# Substitutions in a nanobody against a viral tail assembly chaperone

The site on this tail assembly chaperone, from a prokaryotic dsDNA virus, is crowded with glutamates and interspersed with aromatic rings. A binder must find partners for carboxylates that are costly to strip of water while also covering the nonpolar surface between them.

Target: MKKAKLKVRPDKASGQTFKAFEVEVRELNLQERAELNDKIMDKEVKQNFSFWLSIIKDCTDYSDEELNEYSLEELVQMSSVIIENANKKKLKK

Starting nanobody: DVQLQASGGGSVQAGGSLRLSCVASQNVDSFLSMGWYRQVPGSQRERVALIKDDKMYYAGSVEGRFTISRDNAKNSIYLQMNNLKPEDSAVYYCRARDSEPYWGQGTQVTVSS

Predicted structure:
Amino acid sequence: MKKAKLKVRPDKASGQTFKAFEVEVRELNLQERAELNDKIMDKEVKQNFSFWLSIIKDCTDYSDEELNEYSLEELVQMSSVIIENANKKKLKK
Amino acid sequence: DVQLQASGGGSVQAGGSLRLSCVASQNVDSFLSMGWYRQVPGSQRERVALIKDDKMYYAGSVEGRFTISRDNAKNSIYLQMNNLKPEDSAVYYCRARDSEPYWGQGTQVTVSS
């Protein structure tokens, strides 16, 4: 299965201070991207931290032990970068 | 291409001490985390100690006895092992991680009663 390396950078506007790092993500096929988008767009599901952690687990091969190495703010930014990559679109021009 | 070289293993009697060293081929600050793992034959490799963001974490079985440290000038991390017990006998591995793990070759630690 093909993987991509993504750079995760702190959002300085939000006050994040972690050191930038890379993550490996699985490249999702069309059906997987659609399922991911449906999950994100589901207004019946509360998008709390456990939800975002589930997105990371859906899109990476990291073990729980490996994921426990990241801080909360690192995981938040990781999920954001993964979702952006899955859409393959910049949010704006 | 990350290379890690672990050393400092050996044989010691229970209650003794050893210090393990791991030299990296690049600046040890460039990794997300670095740590020490150990493995006995027939078991999975287990984490012993970890450094991330200048914080140190230990397995419960070694806390208070083992100390992980880092020396950026020597591109090295260390594991000071005090009050060694026979159950500490294992092959010890250095690991560095960014998006993926890199492993050194193991160094044998043998603790006799």

All structures and binding outcomes here are computed, not measured. Residues are numbered sequentially along each chain, not by an antibody scheme.

In the starting model, binder residues S33, R47, L50, K52, R95 and R97 converge on the target's helical E69. Binder L32 lies against target F21 and Y70, and CDR3 reaches the target strand at E22 to E24. Each candidate is compared with the parent, the best design so far. Substitutions always refer to the binder.

## L32F/M56T/P101T

Predicted binding improves after L32F/M56T/P101T. In CDR1, F32 keeps the leucine's packing on target F21 and Y70 and extends it to E69 and E74. In CDR3, T101 hydrogen-bonds to target E66, which the proline side chain cannot do, and binder R97 gains a hydrogen bond to the E66 backbone. Position 56 in CDR2 has no persistent contact before or after. The larger ring and the new hydroxyl are both plausible contributors, and this candidate becomes the parent.

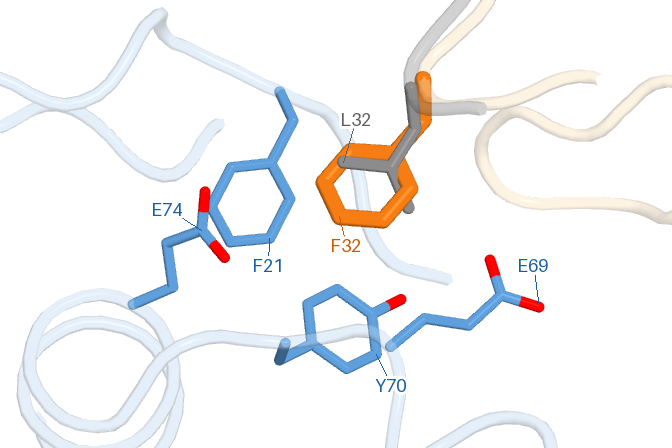
L32F beside target F21, E69, Y70 and E74, with the old side chain gray, the new one orange and target residues blue. The close-ups each come from a single predicted structure, whose polar contacts are dashed; the description keeps to bonds found in a majority of the models.

## D29S/F32P/E100D

The D29S/F32P/E100D combination greatly reduces predicted affinity, and no reliable complex emerges. In the parent, CDR1's D29 makes a backbone hydrogen bond with target K19, and CDR3's E100 pairs with target K5 while sitting near the like-charged E24. Proline removes the ring at 32 and constrains the loop, and aspartate shortens the reach toward K5. Either could contribute.

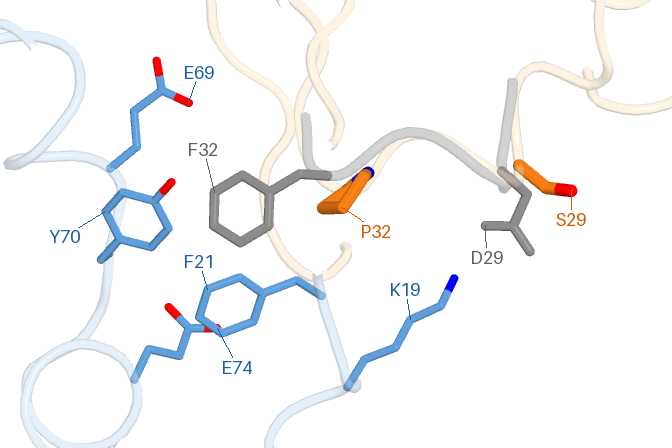
F32P and D29S laid onto the parent's pose, with target K19, F21, E69, Y70 and E74.

## F32L/L50S/E100R

Computationally, F32L/L50S/E100R binds less well than the parent. L32 retains only the packing on target Y70, and S50 in CDR2 loses the leucine's contact with E69. R100 gives up the K5 salt bridge but packs and pairs with target E24. The lost packing appears to outweigh any benefit from that charge match.

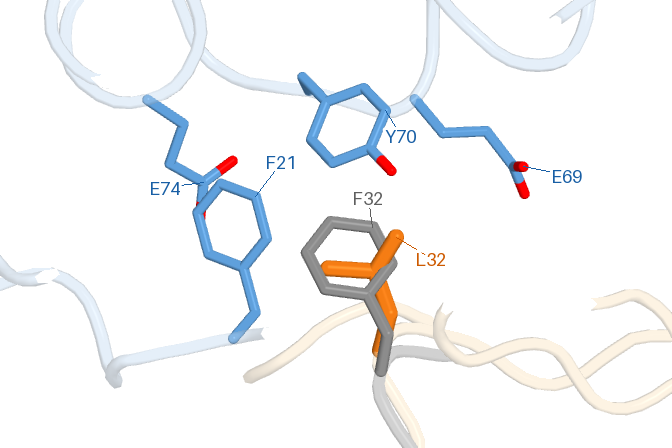
F32L with target F21, E69, Y70 and E74.

## F32M/K52H/E100Y

Against the parent, F32M/K52H/E100Y is predicted to bind far more weakly. The parent's K52, in CDR2, hydrogen-bonds to the target's E69 backbone and forms a salt bridge with E74. Histidine is shorter and mostly neutral, so it probably cannot do both. The ring at 32 and the acid facing target K5 also go, and without a credible pose these effects cannot be separated.

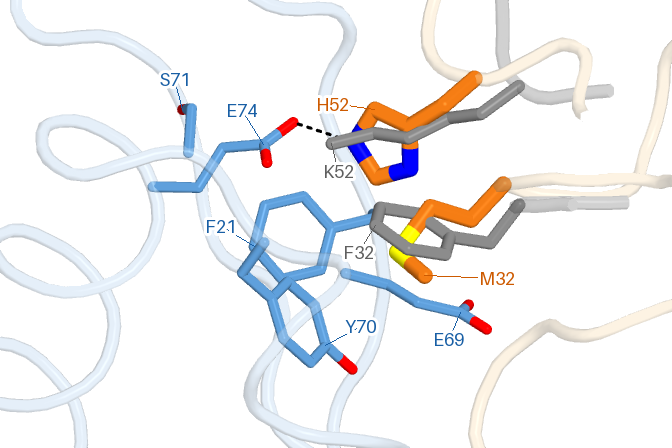
F32M and K52H with target F21, E69, Y70, S71 and E74.

## K52E

K52E leaves the nanobody a much weaker predicted binder, with no dependable pose. This single substitution puts a carboxylate where an ammonium group served both target E74 and the E69 backbone. The likely result is repulsion together with a lost hydrogen-bond donor.

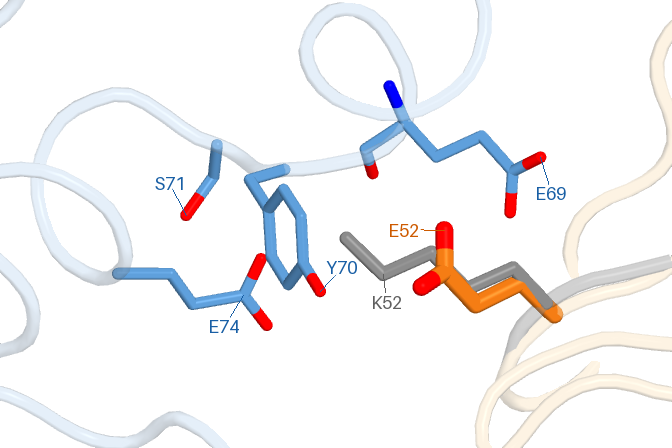
K52E laid onto the parent's pose, with target E69, Y70, S71 and E74.

## R97Y

When R97Y is introduced, modelled binding weakens sharply and the complex cannot be placed with confidence. In the parent, this CDR3 arginine packs on target Y62, E66 and Y70, forms a salt bridge with E69, and hydrogen-bonds to Y70 and the E66 backbone. Tyrosine offers packing surface but presumably cannot replace a charged group that donates hydrogen bonds in several directions.

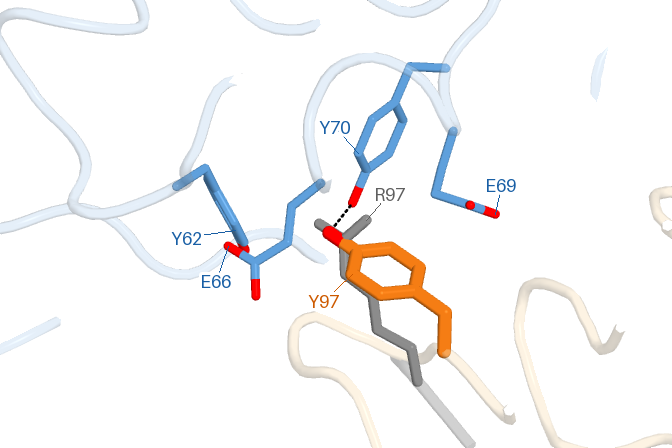
R97Y with target Y62, E66, E69 and Y70.

## S33A/S99A/E100R

Predicted binding improves after S33A/S99A/E100R. A33 in CDR1 gives up the serine's hydrogen bond to target E69. A99 in CDR3 keeps the packing on E22 and V23 and the backbone hydrogen bond to Y62, and now also touches E24. R100 trades the K5 salt bridge for one with E24, turning a like-charge encounter into an attraction. A better fit to the acidic strand is a reasonable explanation, although E100R also appeared in a weaker candidate and is never tested alone. This design becomes the parent.

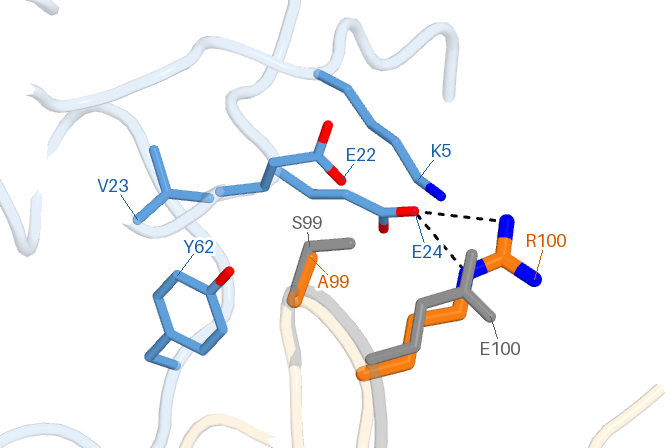
S99A and E100R with target K5, E22, V23, E24 and Y62.

## K52R/Y58I/R97S

The K52R/Y58I/R97S combination severely reduces predicted affinity, leaving no trustworthy pose. Y58 in CDR2 has no stable target contact in the parent. R52 preserves the charge facing target E74 in a bulkier form, whereas S97 is too short and uncharged to reproduce the arginine's contacts with E66, E69 and Y70. That loss may suffice, so tolerance of arginine at 52 remains unresolved.

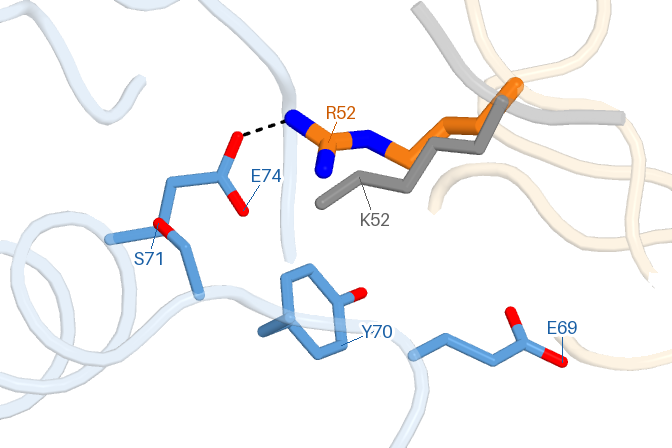
K52R with target E69, Y70, S71 and E74.

## K52H/R95K/R97Y

Computationally, K52H/R95K/R97Y compares very unfavorably with the parent and finds no convincing pose. All the replaced residues engage target E69, with CDR3's R95 forming a salt bridge that lysine could in principle retain. R97Y was already damaging alone, so little can be inferred about its companions.

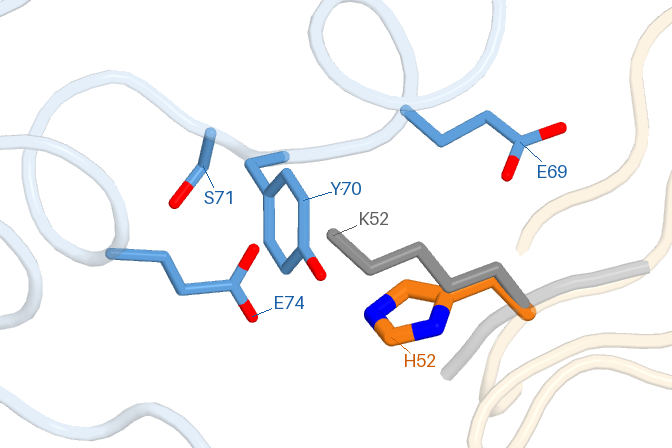
K52H laid onto the parent's pose, with target E69, Y70, S71 and E74.

## D29P/K52S/A99Y

Relative to the parent, D29P/K52S/A99Y is expected to bind much more weakly, and its placement is unreliable. D29 only grazes target K19 in the parent, though proline could reshape CDR1. S52 cannot form the salt bridge to target E74, and tyrosine may crowd the space where A99 lies against E22, V23 and E24.

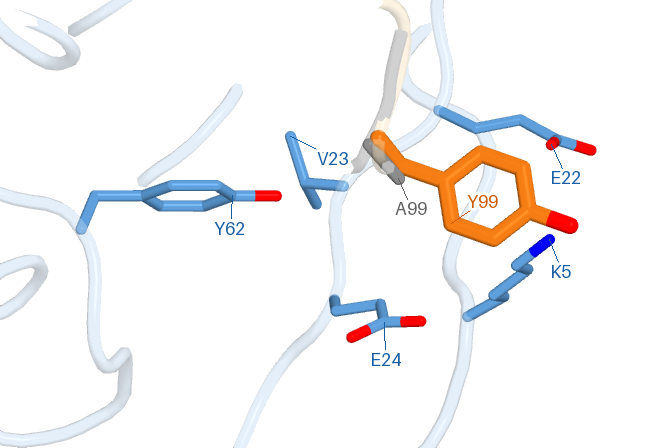
A99Y laid onto the parent's pose, with target K5, E22, V23, E24 and Y62.

## D29L/F32Y/R100S

D29L/F32Y/R100S makes the nanobody a weaker predicted binder. L29 forms a backbone hydrogen bond with target K19. Y32 still packs on F21, Y70 and E74, and adds hydrogen bonds to E74 and the E69 backbone, while the binder's framework Y37 gains one to E69. S100 replaces the packing and salt bridge at E24 with a hydrogen bond. The contacts do not clearly explain the decline, but the lost ion pair or the cost of burying a hydroxyl may offset the gains.

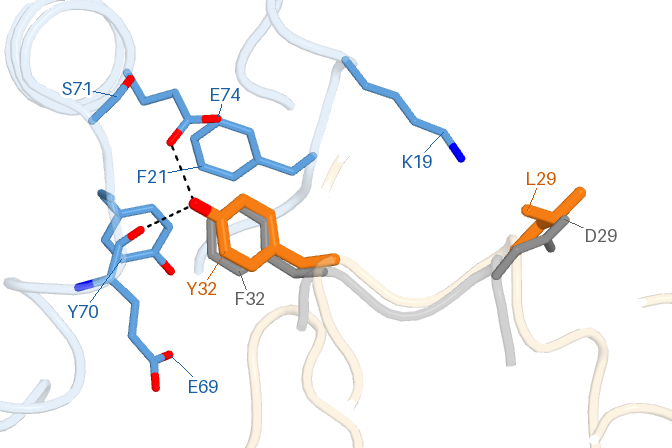
F32Y and D29L with target K19, F21, E69, Y70, S71 and E74.

## R95H

When R95H is introduced, modelled binding improves. Histidine exchanges the salt bridge to target E69 for a hydrogen bond and packing on the same residue. The binder's framework contacts shift too: Y37 hydrogen-bonds to E69, R45 pairs with E65, and R47 leaves its E69 salt bridge for the N68 backbone. F32 no longer packs on E69. A compact, largely neutral ring may relieve the crowding of positive charges around this glutamate and let the framework settle against the helix. R95H is carried into the parent.

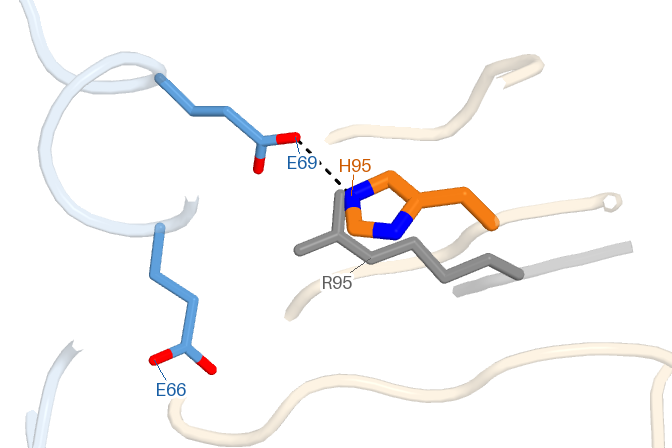
R95H with target E66 and E69.

## L50R/R97F/D98V

Predicted binding falls steeply after L50R/R97F/D98V, and no pose is well supported. Arginine replaces the leucine packed on target E69, and valine replaces a CDR3 aspartate that only brushes Y70. F97 lacks both the charge and the donors that engage E66, E69 and Y70. It is a likely cause, given the R97Y result.

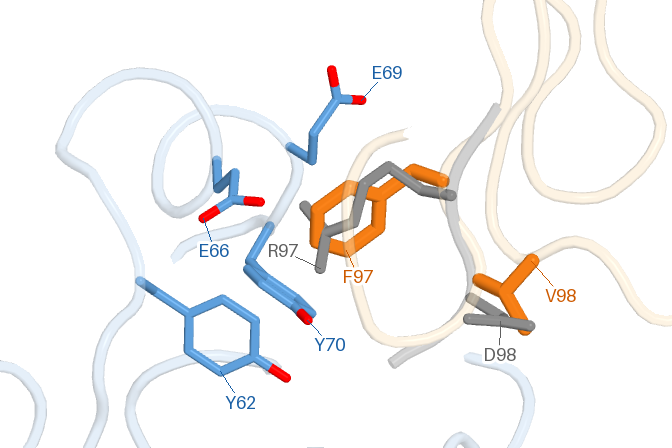
R97F and D98V with target Y62, E66, E69 and Y70.

## D29T

The D29T substitution is essentially neutral for predicted affinity. Neither residue holds a lasting target contact, which suggests that this CDR1 position now lies outside the working interface. The parent keeps D29.

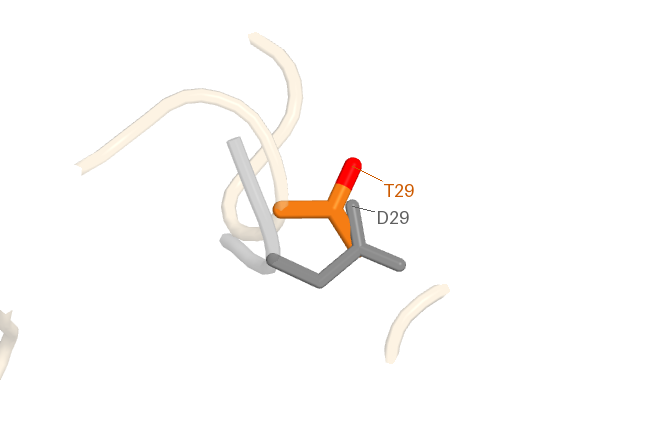
D29T, with no target residue close enough to be drawn.

## F32W/L50G/D53G

Computationally, F32W/L50G/D53G binds far less well than the parent. W32 keeps target F21 and Y70 but leaves E74, instead packing on K19 and hydrogen-bonding to its backbone. G50 loses the contact with E69. Binder H95 and R97 also lose their packing on E69 and E66, respectively. G53 removes a CDR2 acid near target E74, but any relief is apparently outweighed by the looser fit along the helix.

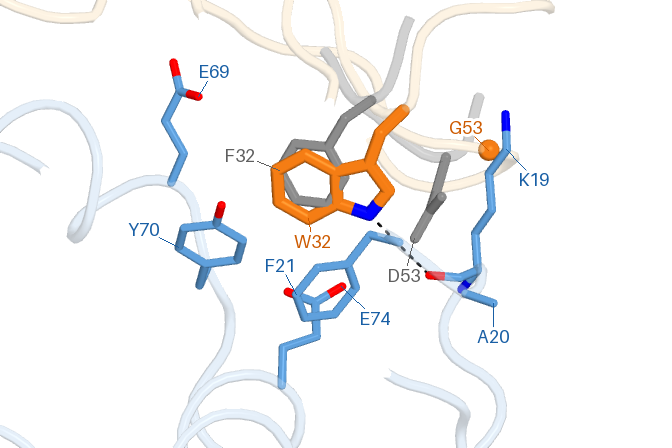
F32W and D53G with target K19, A20, F21, E69, Y70 and E74.

## F32L/R97S/R100T

Set against the parent, F32L/R97S/R100T is predicted to bind far more weakly and yields no reliable complex. Smaller side chains replace the ring on target F21, Y70 and E74, the arginine spanning E66, E69 and Y70, and the arginine lying on E24. The result matches every other replacement of R97, without isolating it.

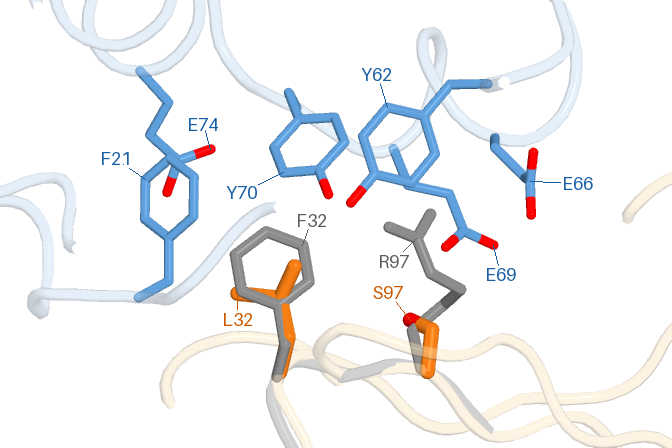
F32L and R97S laid onto the parent's pose, with target F21, Y62, E66, E69, Y70 and E74.

## The final design and what the target favors

The best design carries L32F/S33A/M56T/R95H/S99A/E100R/P101T. It is predicted to bind far better than the start, with moderate confidence in the modelled interface.

Final nanobody: DVQLQASGGGSVQAGGSLRLSCVASQNVDSFFAMGWYRQVPGSQRERVALIKDDKTYYAGSVEGRFTISRDNAKNSIYLQMNNLKPEDSAVYYCHARDARTYWGQGTQVTVSS

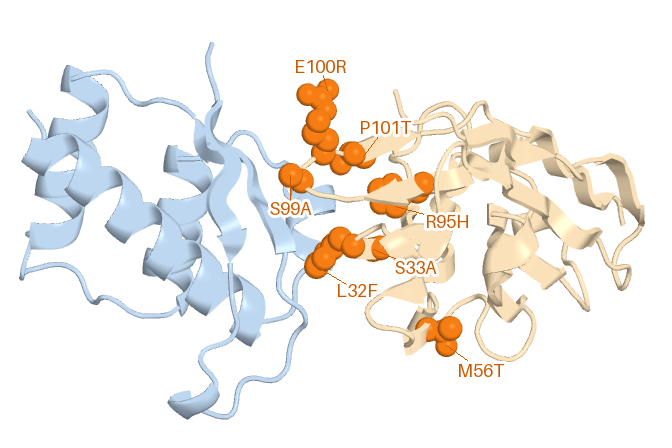
The final complex, with the target pale blue, the binder pale orange and side chains that differ from the start as orange spheres.

The predictions favor precisely placed positive charge. Binder K52 links target E74 to the E69 backbone, and R97 ties together E66, E69 and Y70. Every candidate that replaces either fares much worse, including the single substitutions K52E and R97Y. More charge is not always preferred: at 95, histidine suits E69 better than arginine, with framework Y37, R45, R47 and W103 contacting the same helix.

On the less direct evidence of combined substitutions, the models favor phenylalanine at 32 against target F21 and Y70, leucine at 50 against E69, a small residue at 99 along the strand, arginine at 100 beside E24, and threonine at 101 for E66. Position 29 accepts threonine without consequence. The predictions argue against an acid at 52, an uncharged residue at 97, shrinking 50, and assuming that extra hydrogen bonds will compensate for lost packing or charge pairing.